# Side-chain swaps in a nanobody against a MobH family relaxase

The starting design was a nanobody of 118 residues, and its modelled complex was too uncertain to say where or how it sat on the target, a MobH family relaxase from Enterobacteriaceae. All structures and outcomes here were computed, and none was measured.

Target sequence, possibly one domain of the protein: MRIWLTRKKQNTTPSTGEPDVTEGWLHPESAQTLLAETTRQQLIQFIRQSTALPASLFERFWLIPIHRFAELAQLFPASENHHHSHAGGLLDHSLEAACYAARLRQSYLFPPDAAPEDQAAQSERWTTVIIYAALLHDLGKLITDIEVENFSGKRWFPWHGPLTQPYRFRYLPQRDYLRHPAAAVLLLTQLIPPESLDWLAADTAALSTLLHCLNGQYQYAGLAGELVQKADRASVAFNLGGDPVKAIHRPQTSLPQQIITSLRA

Starting nanobody: EVQLVESGGGLVQPGGSLRLSCTASGMDLTLYATGWYRQAPGNQRELAATINKNGEIYYADSVKGRFTISRDKNTVYLQMNSLKPEDTAVYYCHLYDNSNKYFPVDYWGQGTQVTVSS

Backbone model:
């Protein structure tokens, strides 16, 4: 039987009164608490600056999905022993990937084969596709890579909604992973408001491109898929002590140094 | 066939107390995760208090310090003190165990109404 991963035993002091009778269990946090961390707020602010959406649409189309993602991602690592293996690594990696994708997006016009008037009219829709794909690209790991058990002993799946009890988790062996092309897509409608999905679906290719990215079918996602993959590699490289600029760039182009500096205080 | 019978609900004024009981015939409740969930009209069912198979106890933040869960072999109890109008709900007893894959236990009672109003 594989060992459950729980809160590490360290010199903990109860902070606010009552003894925690659930020692050895992880406790769900609200999106507000998870996202209040200074670095995560800086990443969200960068994402906000990457769009011309009105404040009300930014809130509904981007901020609500970020909050819902945080509630599901909690403090899970992005991997057992590789990049972003720290508590909160999945949430941190996903926000970083969205930031790098937003930066890379600015260097191109979408869709690349459309007339300039259509590119201008569709600009925010395609930015949204790229941001969603980057933010959600690792969401399927909650289904395929880990097993989560709540305090009652019942297995939790992210389609149950956010965790509401103390919980613990363990990594599944690589051979036992059930690889699902649609794992992240199963959760899409839980995170993305219907009006945003309607808006993406109004364009012939936008929703399809998002689904291809989330399904890992980047060969069918065109330039948007390339940018999401580059953003993912940049975040991984940054976490592992590499050079995110080299992970992003084609040899003949370079990212503005300011965006790298703003992501690395 | 397992039947869970809740009792002890009723109408009470704010600040009052009630004690809920849930009896399961023919079962040793100490072998199960046992708990109390509640559902107000228009809301999802939510956990109030539970004892897991290891005897560890959890309380939702909304009831911590006011509610006390306990059990013996036949009955799980919920002592509810300092009741507030927001505690008004149908309270359900729940038993869970999946150690026997052919005969898992995931049973709910019929519920007992608790109403807190002045």
């Amino acid at each position: 039987m594989r060992i459950w991963l729980t809160r590490k035993k360290q010199n903990t002091t109860p902070s606010t009164g009552e003894p925690d009778v659930t020692e050895g269990w992880l406790h769900p946090e609200s999106a507000q608490t998870l996202l209040a961390e200074t670095t995560r707020q800086q990443l969200i602010q960068f994402i906000r600056q990457s769009t011309a959406l009105p404040a009300s649409l930014f809130e509904r189309f981007w901020l609500i999905p970020i909050h819902r993602f945080a509630e599901l991602a909690q403090l899970f690592p992005a991997s057992e022993n590789h990049h972003h293996s720290h508590a909160g690594g999945l949430l941190d990696h996903s926000l970083e990937a969205a930031c790098y994708a937003a930066r890379l997006r600015q260097s191109y016009l979408f869709p690349p084969d459309a007339a300039p008037e259509d590119q201008a009219a569709q600009s925010e829709r395609w930015t949204t596709v790229i941001i969603y794909a980057a933010l959600l690209h690792d969401l399927g790991k909650l289904i395929t890579d880990i097993e989560v058990e709540n305090f009652s002993g019942k297995r939790w799946f992210p389609w149950h909604g956010p965790l509401t009890q103390p919980y613990r988790f363990r990594y599944l062996p690589q051979r036992d992973y059930l690889r699902h092309p649609a794992a992240a897509v199963l959760l899409l409608t839980q995170l993305i408001p219907p009006e945003s999905l309607d808006w993406l679906a109004a364009d012939t290719a936008a929703l399809s491109t998002l689904l291809h990215c989330l399904n890992g079918q980047y060969q069918y996602a065109g330039l948007a898929g390339e940018l999401v993959q580059k953003a993912d590699r940049a975040s991984v490289a940054f976490n592992l002590g590499g050079d995110p600029v080299k992970a992003i760039h084609r040899p003949q182009t370079s990212l503005p140094q300011q965006i790298i500096t703003s992501l690395r205080a | 066939e397992v039947q869970l019978v809740e009792s002890g609900g009723g109408l009470v004024q704010p600040g009052g107390s009630l004690r809920l009981s849930c009896t399961a015939s023919g079962m040793d409740l100490t072998l199960y995760a046992t708990g109390w969930y509640r559902q107000a009209p228009g809301n999802q069912r939510e956990l109030a208090a539970t004892i897991n198979k290891n005897g560890e106890i959890y309380y939702a933040d909304s009831v911590k310090g006011r509610f006390t869960i306990s059990r013996d072999k036949n009955t799980v109890y919920l002592q509810m003190n300092s009741l507030k109008p927001e505690d008004t709900a149908v309270y359900y007893c729940h038993l869970y165990d999946n150690s026997n894959k052919y005969f898992p236990v995931d049973y709910w009672g019929q519920g007992t109404q608790v109403t807190v109003s002045s």

Residues are numbered sequentially along each chain, without an antibody numbering scheme. Each trial made one or more swaps in the reference, meaning the best design up to that point, and was compared with it. Swaps always refer to the binder, whose three variable loops are CDR1, CDR2 and CDR3.

## 1. E56Q

The swap E56Q in CDR2 gave a better predicted binder, which became the reference. With a credible pose now available, Gln56 could be seen hydrogen bonding to the backbone of target Glu23 and to Trp25, while resting against Phe151. Glutamine has nearly the shape of glutamate, but it is neutral and its amide can donate hydrogen bonds. That plausibly suited a position beside an acidic target loop.

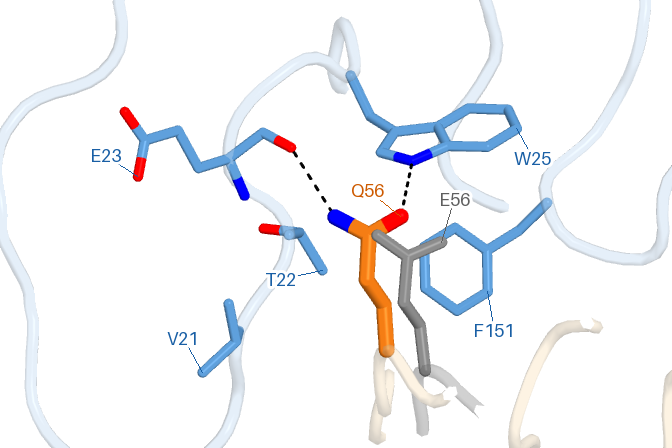
E56Q with target Val21, Thr22, Glu23, Trp25 and Phe151; in the close-ups the old side chain is gray, the new one orange and the target's residues blue. Throughout, dashed lines are the polar contacts of just the one model drawn; a bond that most other predictions lack is treated as absent in the text.

## 2. Y96D/S99R

Two CDR3 swaps, Y96D/S99R, were predicted to be very harmful and were dropped. Binder Tyr96 had lain against target Gly153 and Lys154, whereas Ser99 had made no lasting contact. The variant could not be placed reliably. An aspartate near a lysine might look attractive, but any such benefit failed to show, and the damage could not be assigned to either swap alone.

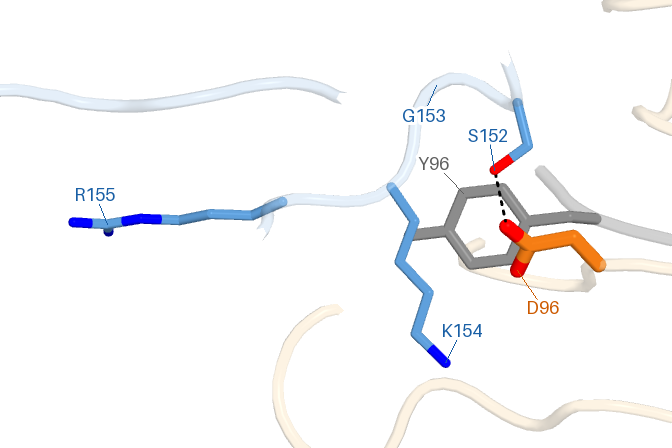
Y96D beside target Ser152, Gly153, Lys154 and Arg155.

## 3. T50S/I57L

With T50S/I57L in CDR2, the nanobody was expected to be a weaker binder, so the reference stayed. Binder Thr50 had leaned on target Phe151, and Ile57 had only grazed Pro19, Val21, Thr22 and Phe151. One swap removed a methyl group and the other moved a branch point. Together these modest changes left the pose uncertain, with no way to separate their effects.

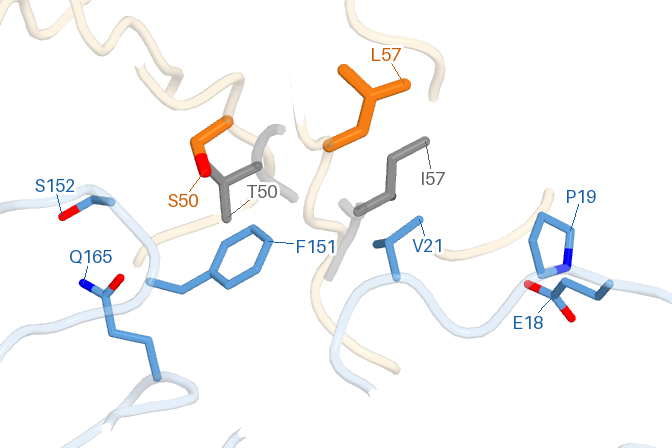
I57L and T50S near target Glu18, Pro19, Val21, Phe151, Ser152 and Gln165.

## 4. Y59W

Y59W, at the end of CDR2, was inferior by the score and was not kept. Binder Tyr59 had no consistent contact with the target, yet the tryptophan variant lost its well-defined pose. The contacts did not explain this result.

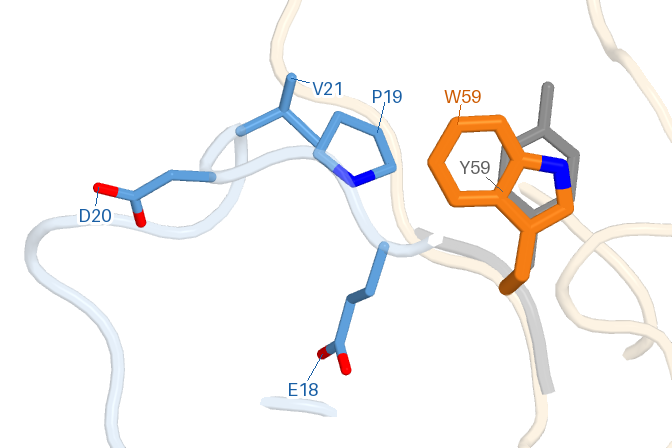
Y59W with target Glu18, Pro19, Asp20 and Val21.

## 5. I57F

The single CDR2 swap I57F was predicted to be harmless but no real help, and Ile57 remained. Where isoleucine had brushed the target, Phe57 settled against target Val21 and formed a backbone-to-backbone hydrogen bond with it. Closer contact at this spot thus brought no net gain.

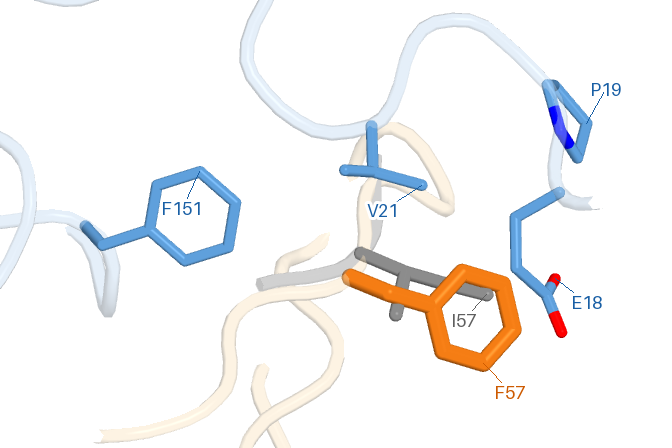
I57F alongside target Glu18, Pro19, Val21 and Phe151.

## 6. I57E

I57E, at the same position, was predicted to destabilize the complex severely and was discarded. The light contacts of binder Ile57 gave way to a model with no dependable placement. The nearby target stretch includes Glu18, Asp20 and Glu23 as well as nonpolar Pro19 and Val21, so charge repulsion and lost hydrophobic character were both reasonable suspects.

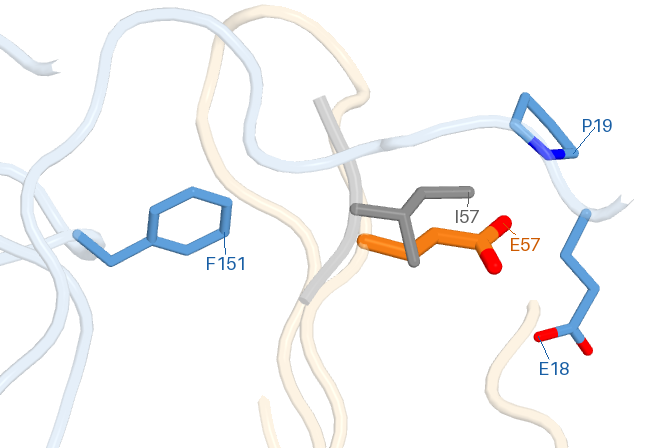
I57E near target Glu18, Pro19 and Phe151.

## 7. Y96R

Y96R in CDR3 produced a much poorer predicted binder, leaving the reference unchanged. The contact of binder Tyr96 with target Gly153 and Lys154 was replaced by an unresolved pose. Arginine would bring a long, positive side chain toward target Lys154 and Arg155. Aspartate had also been part of a losing variant, however, so like-charge repulsion may have been only part of the problem.

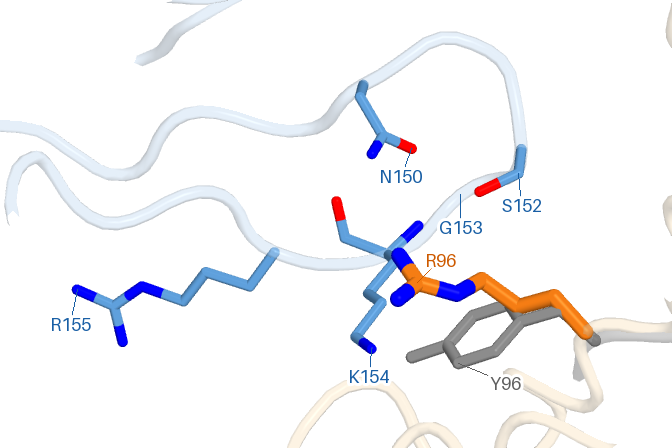
Y96R, laid onto the earlier design's pose, with target Asn150, Ser152, Gly153, Lys154 and Arg155.

## 8. I57Y

By the score, the CDR2 swap I57Y was about level with the reference, and it was not adopted. Tyr57 skimmed target Asp20, Val21, Thr22 and Phe151, much as isoleucine had skimmed that area. Both aromatic replacements had now been tolerated without benefit, which suggested a position on the rim with room to spare.

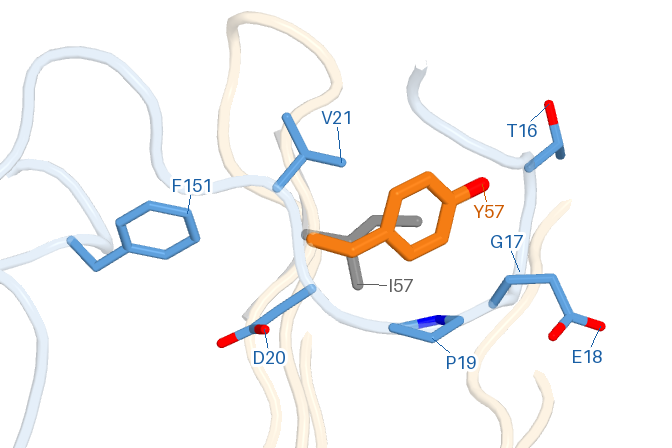
I57Y with the target stretch from Thr16 to Val21 and with Phe151.

## 9. N98S

N98S in CDR3 left predicted binding essentially unchanged, so Asn98 was retained. Asparagine and serine each made only glancing contact with target Gly153. In this pose the position seemed to contribute little, and one small polar side chain served as well as the other.

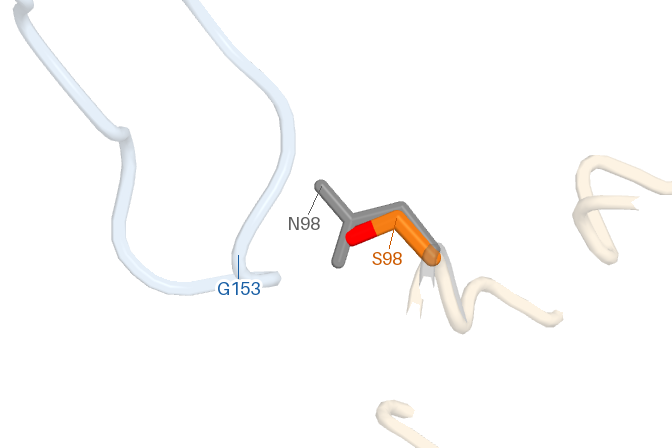
N98S beside target Gly153, with the old binder laid onto the new pose.

## 10. T50S/N52F

The CDR2 pair T50S/N52F was expected to make a far weaker binder and was set aside. Binder Thr50 and Asn52 had both rested on target Phe151, and after the swaps no trustworthy pose emerged. A phenyl ring can stack with another, but here it may have crowded a space that asparagine already filled. The accompanying T50S kept that explanation tentative.

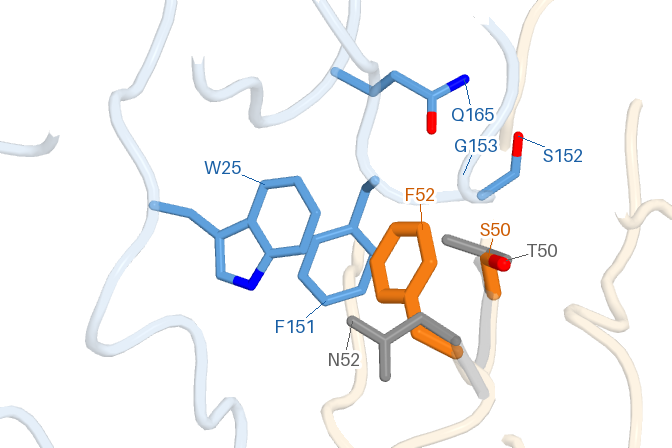
N52F and T50S, laid onto the earlier design's pose, with target Trp25, Phe151, Ser152, Gly153 and Gln165.

## 11. Y96G

Y96G in CDR3 was predicted to stabilize the complex greatly, and it joined E56Q in the new reference. Tyr96 had pressed on target Gly153 and Lys154, while Gly96 only lightly met Ser152 and Gly153. The pose shifted, and the gains appeared elsewhere. Binder Tyr37, in the framework, formed a hydrogen bond to target Ser152. Binder Asn98 formed one to target Glu147 and paired its backbone with that of Gly153.

The likely reading was that tyrosine had obstructed a closer fit, or that glycine let CDR3 bend more favorably. Either would agree with the poor showing of the aspartate and arginine variants. A residue can touch the target and still be in the way.

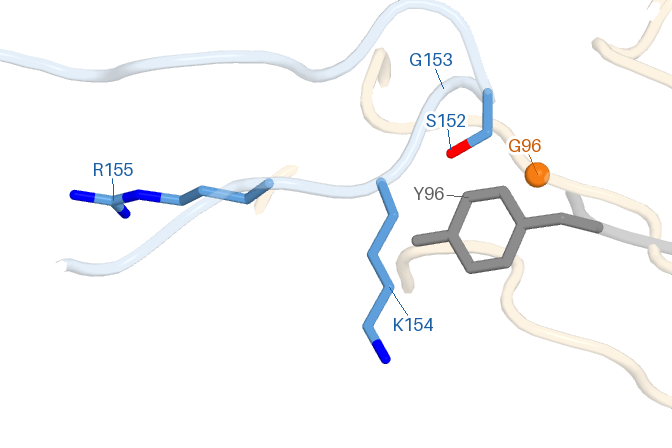
Y96G with target Ser152, Gly153, Lys154 and Arg155.

## 12. T50S/Y102D

Combining T50S in CDR2 with Y102D in CDR3 was predicted to be helpful, and both swaps were carried forward. Ser50 lay against target Phe151 just as threonine had, and neither Tyr102 nor Asp102 held a steady contact with the target. The contacts therefore did not account for the gain, and neither swap could claim it alone. T50S had appeared in two losing pairs, but with other partners and before the pose shifted.

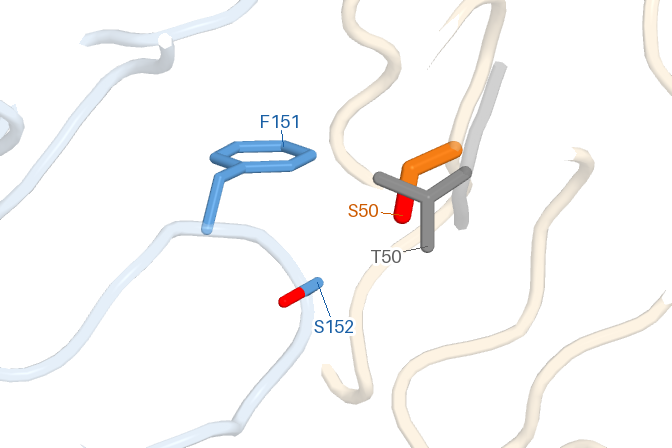
T50S next to target Phe151 and Ser152.

## 13. Q56R

Q56R in CDR2 was far inferior by the score, and glutamine stayed. Gln56 had hydrogen bonded to the target's Glu23 backbone and to Trp25 while touching Phe151; with arginine, the binder's position became doubtful. A positive charge might seem ideal beside an acidic loop. The site more probably required glutamine's length and its ability both to donate and to accept hydrogen bonds.

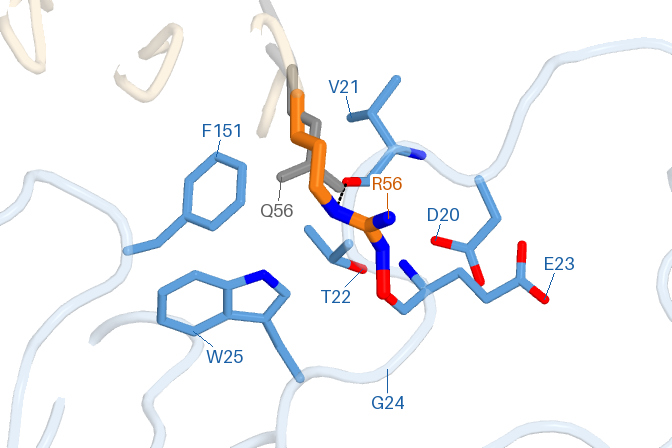
Q56R with the target stretch from Asp20 to Trp25 and with Phe151.

## 14. H94S

H94S, at the base of CDR3, was predicted to destabilize the complex markedly and was rejected. His94 had supported target Lys154, whereas Ser94 made no stable contact, and the binder shifted. Its Tyr37 lost both the hydrogen bond and the packing with target Ser152, and its Ser50 left Phe151.

New contacts arose between binder Tyr58 and target His27, binder Asn98 and the Gly153 backbone, and binder Pro104 and Lys154, but they did not compensate. The histidine ring apparently helped to hold the wider interface in register.

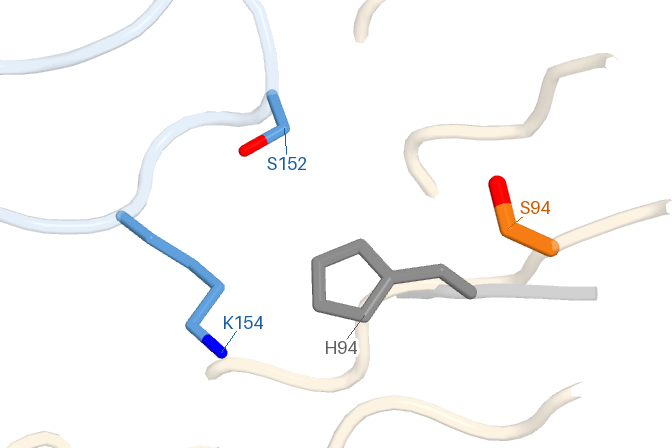
H94S near target Ser152 and Lys154.

## 15. A33I

The CDR1 swap A33I yielded a much poorer predicted binder and went no further. The methyl group of binder Ala33 had sat against target Ser152, and the isoleucine variant had no convincing pose. A larger, branched side chain probably left too little room for this target loop.

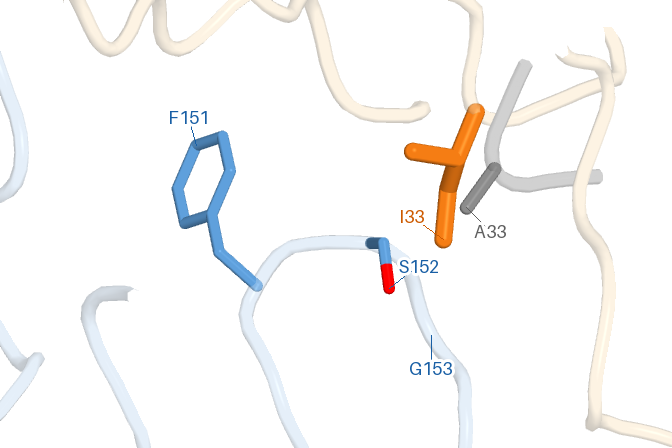
A33I with target Phe151, Ser152 and Gly153.

## 16. Y58S/H94E

Y58S/H94E, spanning CDR2 and CDR3, was predicted to be highly harmful, so the reference stood. Binder Tyr58 had covered target Thr22, Phe151 and Pro166, and His94 had lain against Lys154. With both rings gone, the model no longer fixed the binder in place. Glutamate could in principle pair with the lysine, but the variant showed no sign of a rescue. Although losing His94 alone had been costly, the share of each swap here remained unknown.

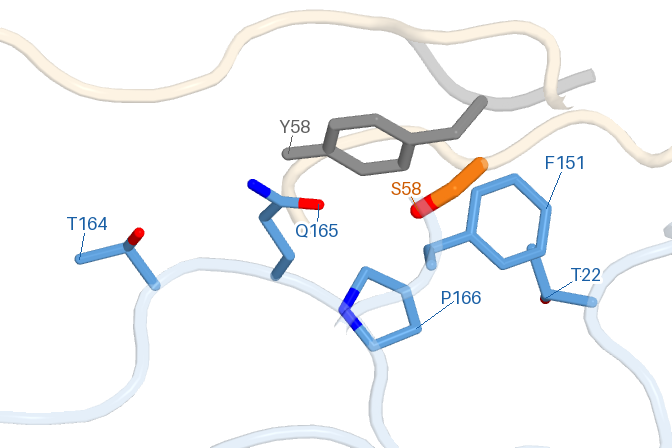
Y58S beside target Thr22, Phe151, Thr164, Gln165 and Pro166.

## 17. S50T/Q56E

Restoring two original CDR2 residues with S50T/Q56E gave a design expected to be a weaker binder, and it was not kept. Thr50 still touched target Phe151. Glu56 preserved its own contact with Phe151 and the hydrogen bond to Trp25, but lost the bond to the Glu23 backbone. Binder Tyr37 also stopped nestling against target Ser152.

A charged carboxylate cannot donate a hydrogen bond to a backbone carbonyl, which offered an explanation consistent with trial 1. The return of Thr50 may have contributed too.

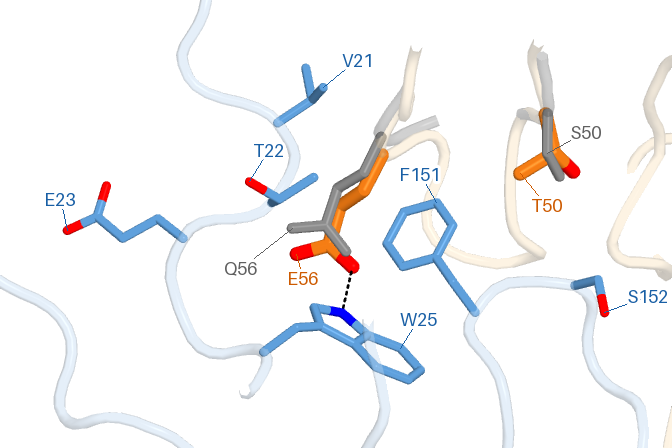
Q56E and S50T with target Val21, Thr22, Glu23, Trp25, Phe151 and Ser152.

## The final design and what the target favors

The best design came from trial 12 and carried T50S/E56Q/Y96G/Y102D. It was a far better predicted binder than the start, although confidence in its modelled interface was only moderate.

Final nanobody: EVQLVESGGGLVQPGGSLRLSCTASGMDLTLYATGWYRQAPGNQRELAASINKNGQIYYADSVKGRFTISRDKNTVYLQMNSLKPEDTAVYYCHLGDNSNKDFPVDYWGQGTQVTVSS

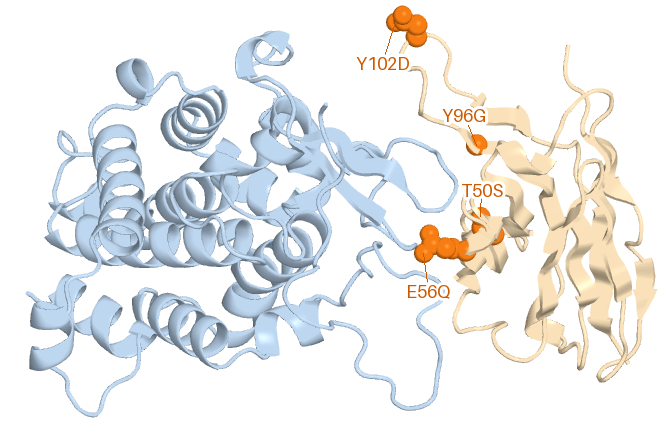
The whole final complex, with the target pale blue, the binder pale orange and the side chains that differ from the start as orange spheres.

The predictions favored a binder fitted closely around the target loop from Phe151 to Arg155. Target Phe151 was enclosed by binder Ser50, Asn52, Gln56 and Tyr58, a set of small or medium polar side chains and an aromatic ring that also reached Thr22 and Pro166. Position 56 did best with a neutral amide able to bond to the target's Glu23 backbone and Trp25. Target Ser152 met the small Ala33 and the hydroxyl-bearing Tyr37 of the binder. Framework residues Tyr37 and Leu47 also engaged target Gln165, though neither was varied.

In CDR3, the models favored glycine at 96 and histidine at 94, the latter against target Lys154, which also formed a salt bridge with binder Asp106. Binder Asn98 bonded to target Glu147 and the Gly153 backbone and rested on Arg155. Binder Lys101 made a salt bridge with Glu147, while lying close to the like charge of target Arg170.

The predictions argued against bulk at binder positions 33 and 96, either glutamate or arginine at 56, glutamate at 57, tryptophan at 59 and serine at 94. Phenylalanine at 52 and serine at 58 were suspect, but had been tried only in pairs. Overall, they favored leaving room for the target loop and matching its surroundings with well-placed hydrogen bonds, over adding large or charged side chains at the interface.